# Mutations at the interface of a minibinder and a DUF5615 protein

The target is a bacterial DUF5615 domain-containing protein, represented by this sequence, which may be a single domain: MPLMKRLRQMRILLDENFPLDFVKLCVADKMTVLYVHSLGWSGVKNGDLLRRAANVCEVFVTLDRNLEFQQNIKVLPFGVVVLCARSNRIADLAPHIDSLLKAASRVRLGKVEHVGRISAA

Its binding site spans helices, strands and loops, mixing hydrophobic patches with basic side chains. The starting design is a helical minibinder of 67 residues: QPRTLEELFIELNILVNEGKATSDKKEIKAIRKEIKKVIKKIRKNPKFVEESQVLIDIHVEAFEEAQ

Predicted complex (target, then binder):
């Protein structure tokens, strides 16, 4: 089925700290949603996680605000979206889903976009 | 040459999205058959966990709702 293989979707990978209820909400018509726990990657950290992410996604989505200060994001073959939320509870994450998905669609490889507690100024 | 769990989920995602993009009934039937084959492989993978099944269900729901 050659036509089926021509349809590309952006693949986003959600890190292990996202709750499953949030993963379900991330389903978008033009995006493929992967999740660290569903891949059996629980406990994979830091550089090994980013190496694995490079093989599976165009965008890595994380709650870890310190990642960009601990890792060299500029050399990554994917974009990073950081969701800056009060907690990892669904009530604190769900209001950001649309802006998170929009950020994921525009972030370029080697770049970081922040979503959530962006200053109202 | 066993496929990794991530390779299988990527294939599942591609199939689901291609099924959402077509209205051709023959293509949809073929895609559904391939989805079932990939799900079997995911469930047999040594790294399969409960969260793997949840992600399968999310993708299957997205596929069937688009029909």
């Amino acid at each position: 089925m050659p036509l089926m293989k021509r349809l590309r979707q952006m693949r986003i990978l959600l890190d292990e700290n996202f709750p499953l209820d949030f993963v379900k909400l991330c389903v978008a018509d033009k995006m493929t949603v992967l999740y660290v726990h569903s891949l059996g990657w629980s406990g994979v950290k830091n550089g090994d996680l980013l190496r694995r992410a490079a093989n599976v996604c165009e965008v890595f989505v994380t709650l870890d605000r310190n990642l960009e200060f601990q890792q060299n994001i500029k050399v990554l073959p994917f974009g990073v979206v950081v969701l800056c939320a009060r907690s990892n509870r669904i009530a604190d994450l769900a209001p950001h889903i649309d802006s998170l998905l929009k950020a994921a669609s525009r972030v370029r490889l080697g770049k970081v976009e922040h979503v959530g507690r962006i200053s109202a100024a | 040459q066993p496929r990794t769990l991530e390779e299988l989920f990527i294939e599942l995602n591609i199939l689901v999205n291609e099924g959402k993009a077509t209205s051709d009934k023959k293509e949809i039937k073929a895609i559904r058959k391939e989805i079932k084959k990939v799900i079997k492989k995911i469930r047999k993978n040594p790294k399969f966990v409960e969260e793997s099944q949840v992600l399968i269900d999310i993708h299957v729901e997205a596929f069937e709702e688009a029909q």

Binder helix 1 lies against target Q9, R11, T32, L34, L39 and V56, while helix 3 meets target L20, K24, V27, H37 and S38. All structures and changes in binding described here are predicted, not measured. Each mutant is made from, and compared with, the best design so far, called the baseline.

## I10→L

The mutation I10→L leaves predicted affinity about level, so the starting design remains the baseline. In helix 1, isoleucine rests against target R11 and L34, whereas leucine keeps only R11. The hydrophobic contact with L34 appears dispensable at this position.

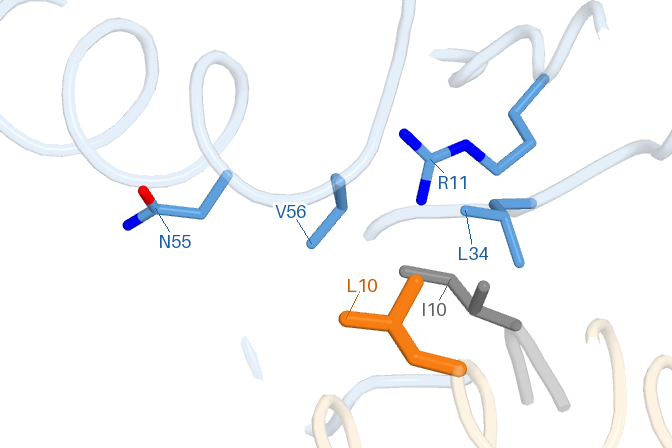
I10→L near target R11, L34 and V56, with the old side chain in gray, the new one in orange and target residues in blue. Here and below, any dashes link polar atoms that lie close in one sampled model; the description keeps to bonds found in a majority of the models.

## V49→H

Predicted affinity falls with V49→H, and the mutant is dropped. This loop valine only grazes target H37, and the histidine mutant cannot be placed reliably on the target. A larger, more polar ring may fit poorly, but the contacts do not establish a cause.

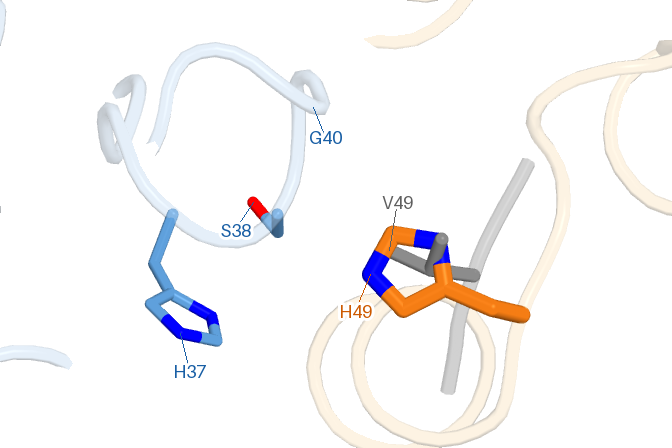
V49→H beside target H37, S38 and G40.

## N17→S

With N17→S, predicted affinity is essentially unchanged, and the baseline stands. Both asparagine and serine hydrogen-bond from helix 1 to target Q9, suggesting that either small polar group serves.

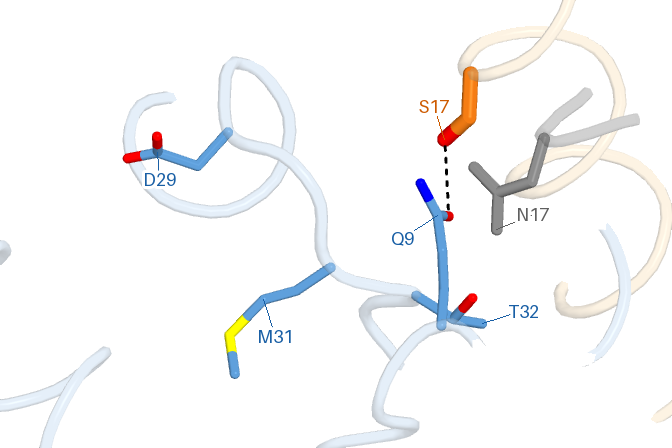
N17→S with target Q9, D29, M31 and T32.

## E51→D

E51→D makes little difference to predicted affinity and is not retained. Either acid in this helix 3 position lies against target H37 and forms a backbone hydrogen bond with S38. Binder N13 gains a bond to the backbone of target V33, without evident benefit.

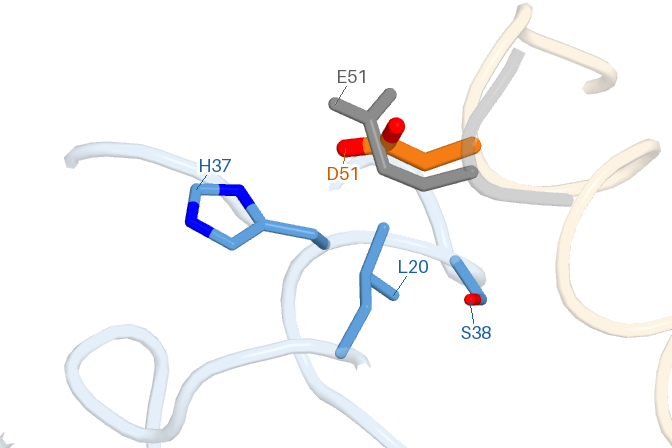
E51→D near target L20, H37 and S38.

## F9→G

F9→G lowers predicted affinity, so phenylalanine stays. Its ring covers target L39, and without it the binding arrangement is uncertain. Glycine removes hydrophobic surface and may also loosen helix 1.

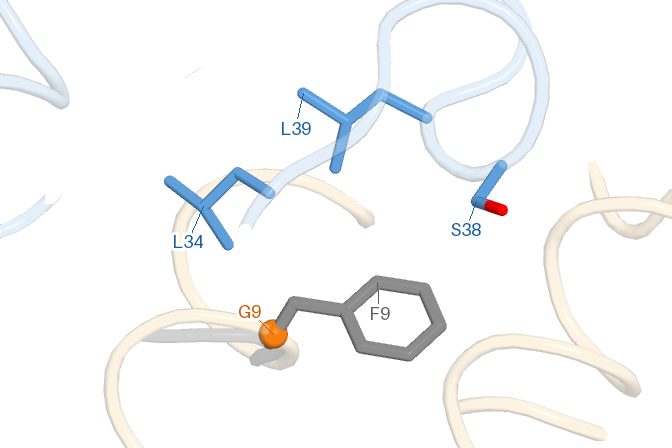
F9→G, overlaid on the earlier design's pose, with target L34, S38 and L39.

## N13→Y

Predicted affinity holds roughly steady with N13→Y, leaving the baseline in place. Asparagine touches target T32; tyrosine extends from helix 1 to V33 and L34 as well, and hydrogen-bonds to the V33 backbone. However, the salt bridge between binder E61 and target K24 disappears, possibly offsetting these additions.

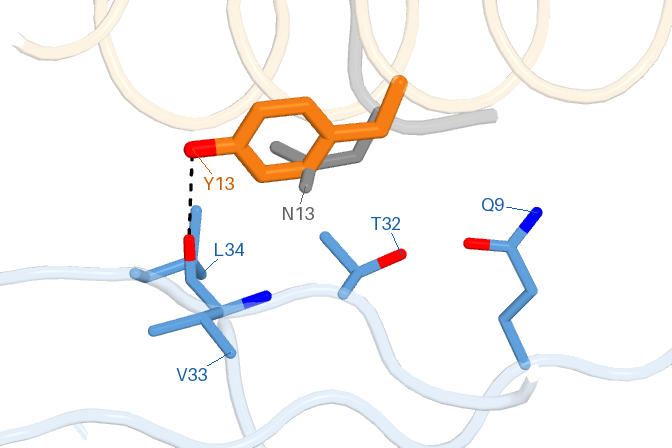
N13→Y beside target Q9, T32, V33 and L34.

## E51→L

E51→L brings a fall in predicted affinity and is set aside. Glutamate contacts target H37 and S38, whereas the leucine mutant yields no dependable model of the complex. A branched, nonpolar side chain may suit this spot poorly, though there are no reliable contacts to confirm it.

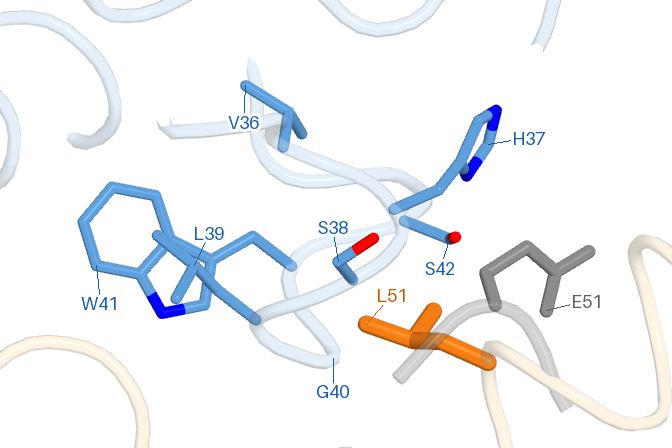
E51→L, superimposed on the earlier design's pose, with target V36 through S42.

## A62→V

Predicted affinity rises sharply with A62→V, which becomes the baseline. Alanine in helix 3 scarcely reaches target V27, while valine sits against both V27 and A28. Its extra methyl groups probably fill space over this hydrophobic patch.

Other contacts form alongside: binder K20 hydrogen-bonds to the backbone of target A28, binder E61 presses against target K24, and binder E65 makes a salt bridge to the same lysine. One small addition thus seems to seat a whole region more closely.

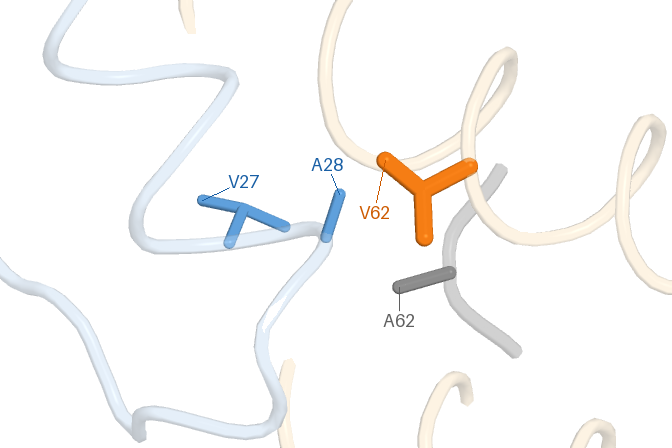
A62→V next to target V27 and A28.

## E51→D again

On the baseline containing V62, E51→D again leaves predicted affinity about the same and is not adopted. Aspartate preserves the contact with target H37 but this time loses the backbone hydrogen bond to S38, which suggests that this bond is not essential.

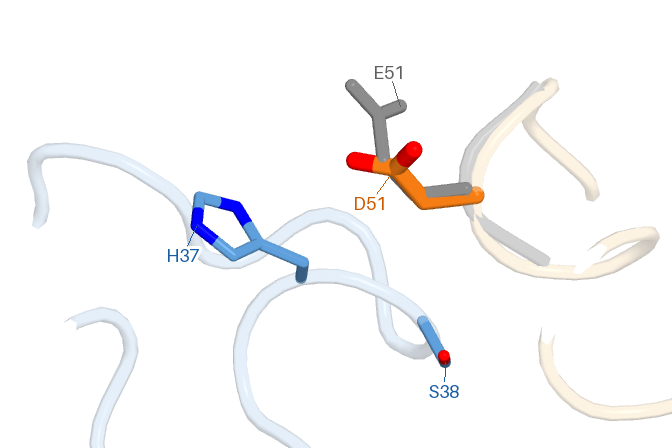
E51→D with target H37 and S38.

## E6→Q

With E6→Q, predicted affinity falls, and glutamate is kept. Glutamine maintains the helix 1 contacts with target L39 and V56 and adds L34, so lost packing is not the explanation. Because the side chains are similar in size, the negative charge may matter, although no salt bridge is seen.

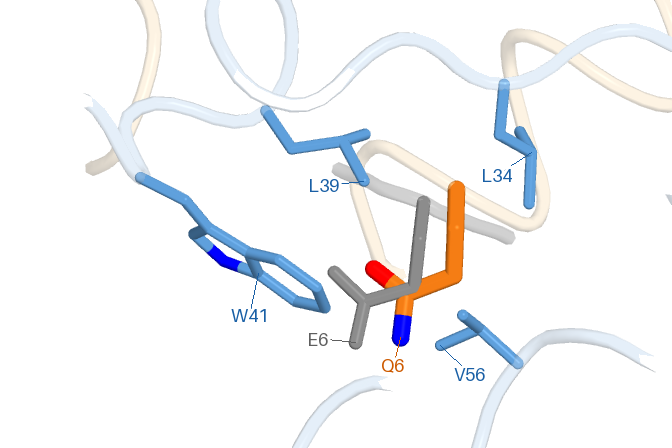
E6→Q among target L34, L39, W41 and V56.

## E65→Y

E65→Y causes a large fall in predicted affinity and is rejected. Glutamate in helix 3 pairs with target K24; with tyrosine, the binder's placement becomes uncertain. Replacing the lysine's charge partner with a bulky neutral ring is a plausible cause.

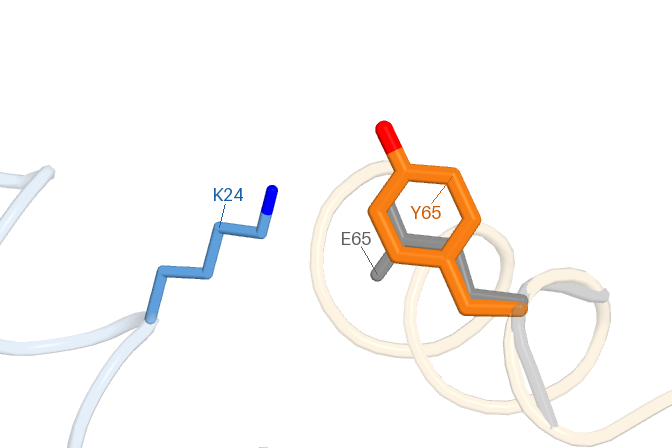
E65→Y, laid over the earlier design's pose, with target K24.

## V54→G

V54→G raises predicted affinity and joins V62 in the baseline. Valine leans on target L20, which glycine hardly contacts, but binder I58 now reaches target V23. Glycine usually destabilizes a helix, yet here removing a side chain may let helix 3 settle better against the hydrophobic surface.

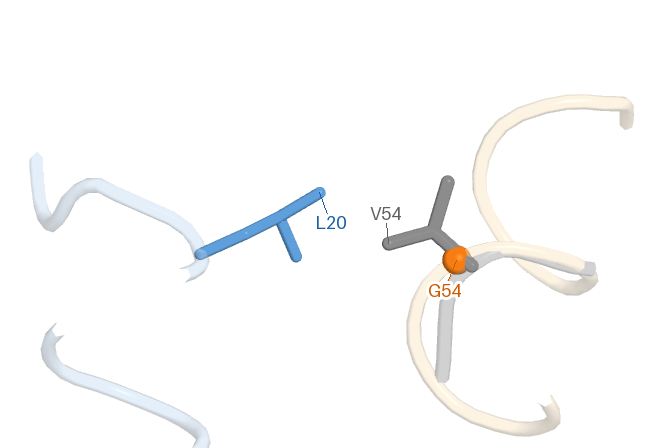
V54→G beside target L20.

## E51→M

Predicted affinity barely moves with E51→M, and the baseline is unchanged. Methionine gives up the backbone hydrogen bond to target S38 but spreads across L20, Y35, H37 and S38. Position 51 therefore seems not to require a charge. The flexible chain may fit where leucine does not, although the two are tested on different baselines.

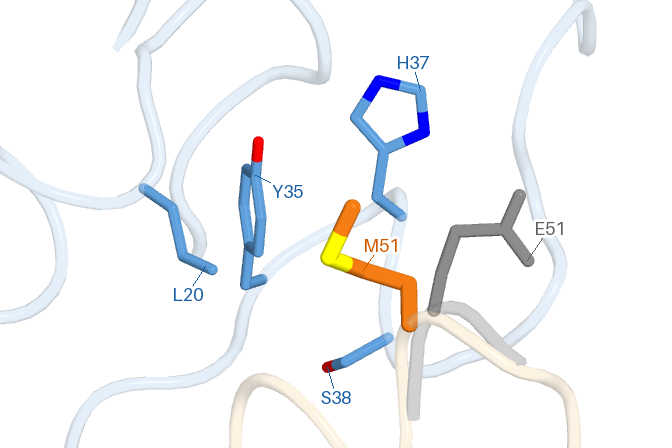
E51→M among target L20, Y35, H37 and S38.

## E61→Y

Predicted affinity drops with E61→Y, which is discarded. Tyrosine still touches target K24 but cannot replace glutamate's salt bridge, and binder V62 and E65 also lose their contacts with that lysine. Binder F9, N13 and N17 gain interactions elsewhere, apparently too little to offset the disruption on helix 3.

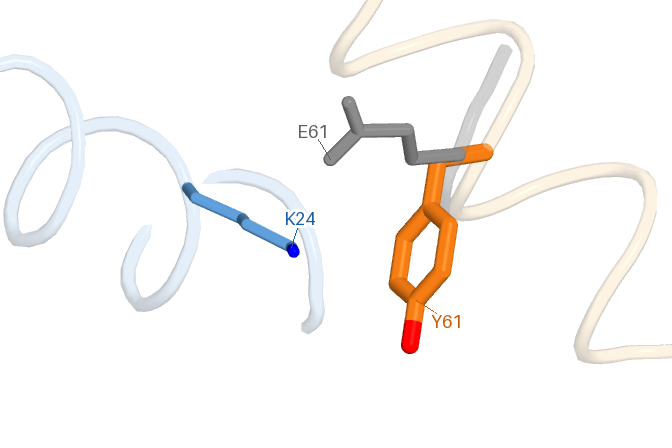
E61→Y next to target K24.

## I14→E

With I14→E, predicted affinity rises, and the mutation is carried forward with G54 and V62. Isoleucine in helix 1 merely brushes target M4, whereas glutamate forms a salt bridge with target R11. Binder N13 also gains a hydrogen bond to the target V33 backbone, and binder N17 both packs against and hydrogen-bonds to target Q9. The charge pair probably helps align these neighbouring polar groups.

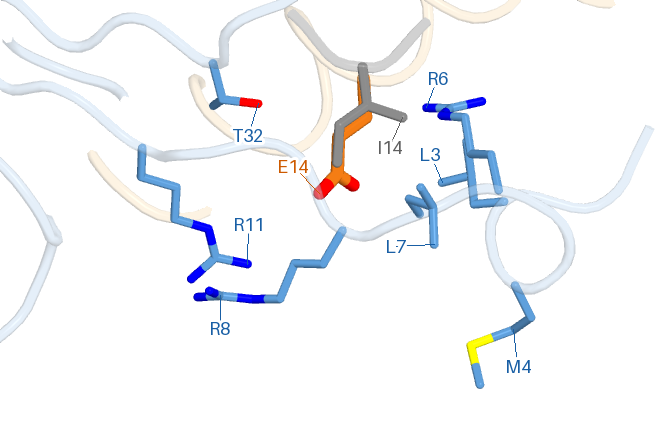
I14→E near target M4, R6, R8, R11 and T32.

## E14→Y

E14→Y lowers predicted affinity, so E14 remains. Tyrosine loses the bridge to target R11 and only skims R6 and Q9, while binder N13 loses its bonds to the target backbone at M31 and V33. Both isoleucine and tyrosine fare worse than glutamate, supporting a preference for negative charge over hydrophobic bulk.

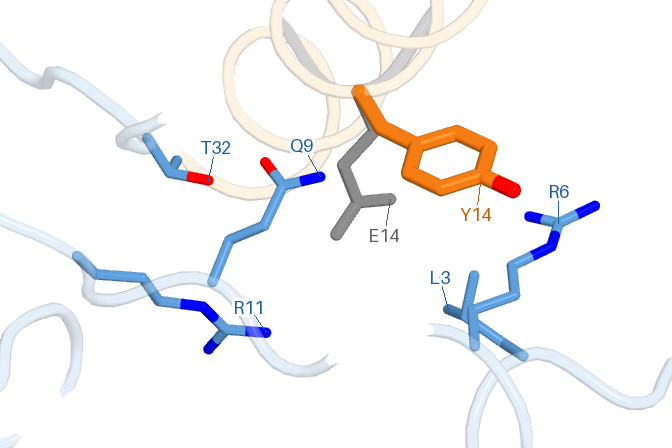
E14→Y with target R6, Q9, R11 and T32.

## L55→I

Predicted affinity declines with L55→I, and leucine is retained. Leucine contacts target S38; isoleucine adds L20, V23 and Y35, and binder E61 gains packing against target K24. However, binder I58 loses target V23, and binder E51 loses its backbone bond to target S38. Branching close to the backbone may shift helix 3, improving local contact at the expense of the overall fit.

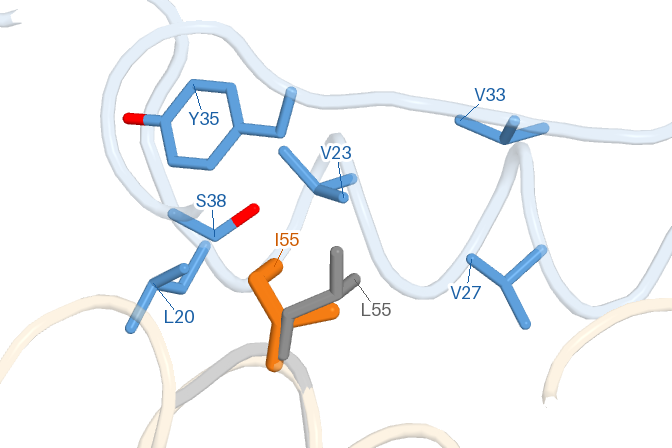
L55→I among target L20, V23, Y35 and S38.

## E6→M

With E6→M, predicted affinity falls steeply, and the baseline stands. Like glutamine, methionine keeps target L39 and V56 and adds L34. Elsewhere, binder K20 loses its hydrogen bond to the target V27 backbone, and binder V49 parts from target G40. Both neutral replacements are unfavourable, pointing to a role for the charge that the local contacts do not explain.

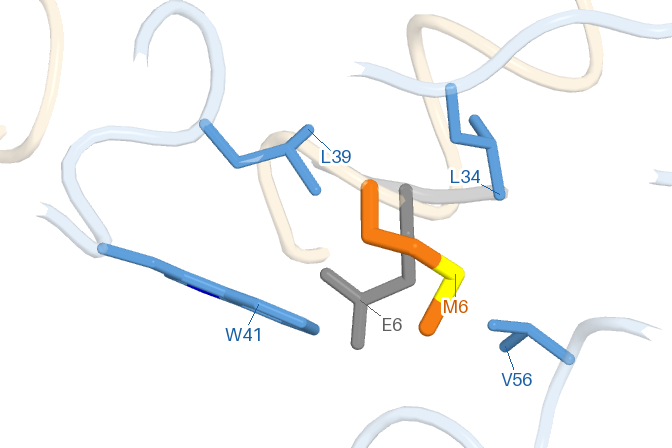
E6→M beside target L34, L39, W41 and V56.

## The resulting design and the target's preferences

The best design is I14→E + V54→G + A62→V, with predicted affinity far above that of the start. Its sequence is: QPRTLEELFIELNELVNEGKATSDKKEIKAIRKEIKKVIKKIRKNPKFVEESQGLIDIHVEVFEEAQ

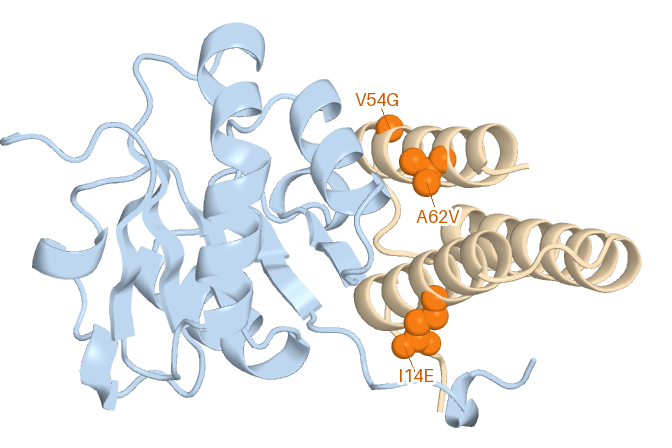
The final complex, with the target in pale blue, the binder in pale orange and the side chains that differ from the start as orange spheres.

In this confidently modelled interface, helices 1 and 3 carry most of the contact. On helix 3, the predictions favour a compact hydrophobic residue at position 62, where valine against target V27 and A28 gives the largest gain. They also favour acids at 61 and 65 to pair with target K24. Glycine is preferred to valine at 54, and leucine to isoleucine at 55, perhaps because both let binder I58 reach target V23.

On helix 1, the predictions favour glutamate at 14, opposite target R11, and at 6, near target L39 and V56, with phenylalanine preferred to glycine at 9. The polar binder residues N13, N17 and K20 supply hydrogen bonds to the target backbone. Positions 10, 13 and 17 tolerate the substitutions tried, as position 51 in helix 3 tolerates aspartate and methionine.

The predictions disfavour neutral replacements for the acids at 6, 14, 61 and 65, along with histidine at 49 and leucine at 51. Extra contacts alone do not reliably raise predicted affinity: the favoured side chains complement the target's basic residues and fit its hydrophobic patches while preserving their neighbours' interactions.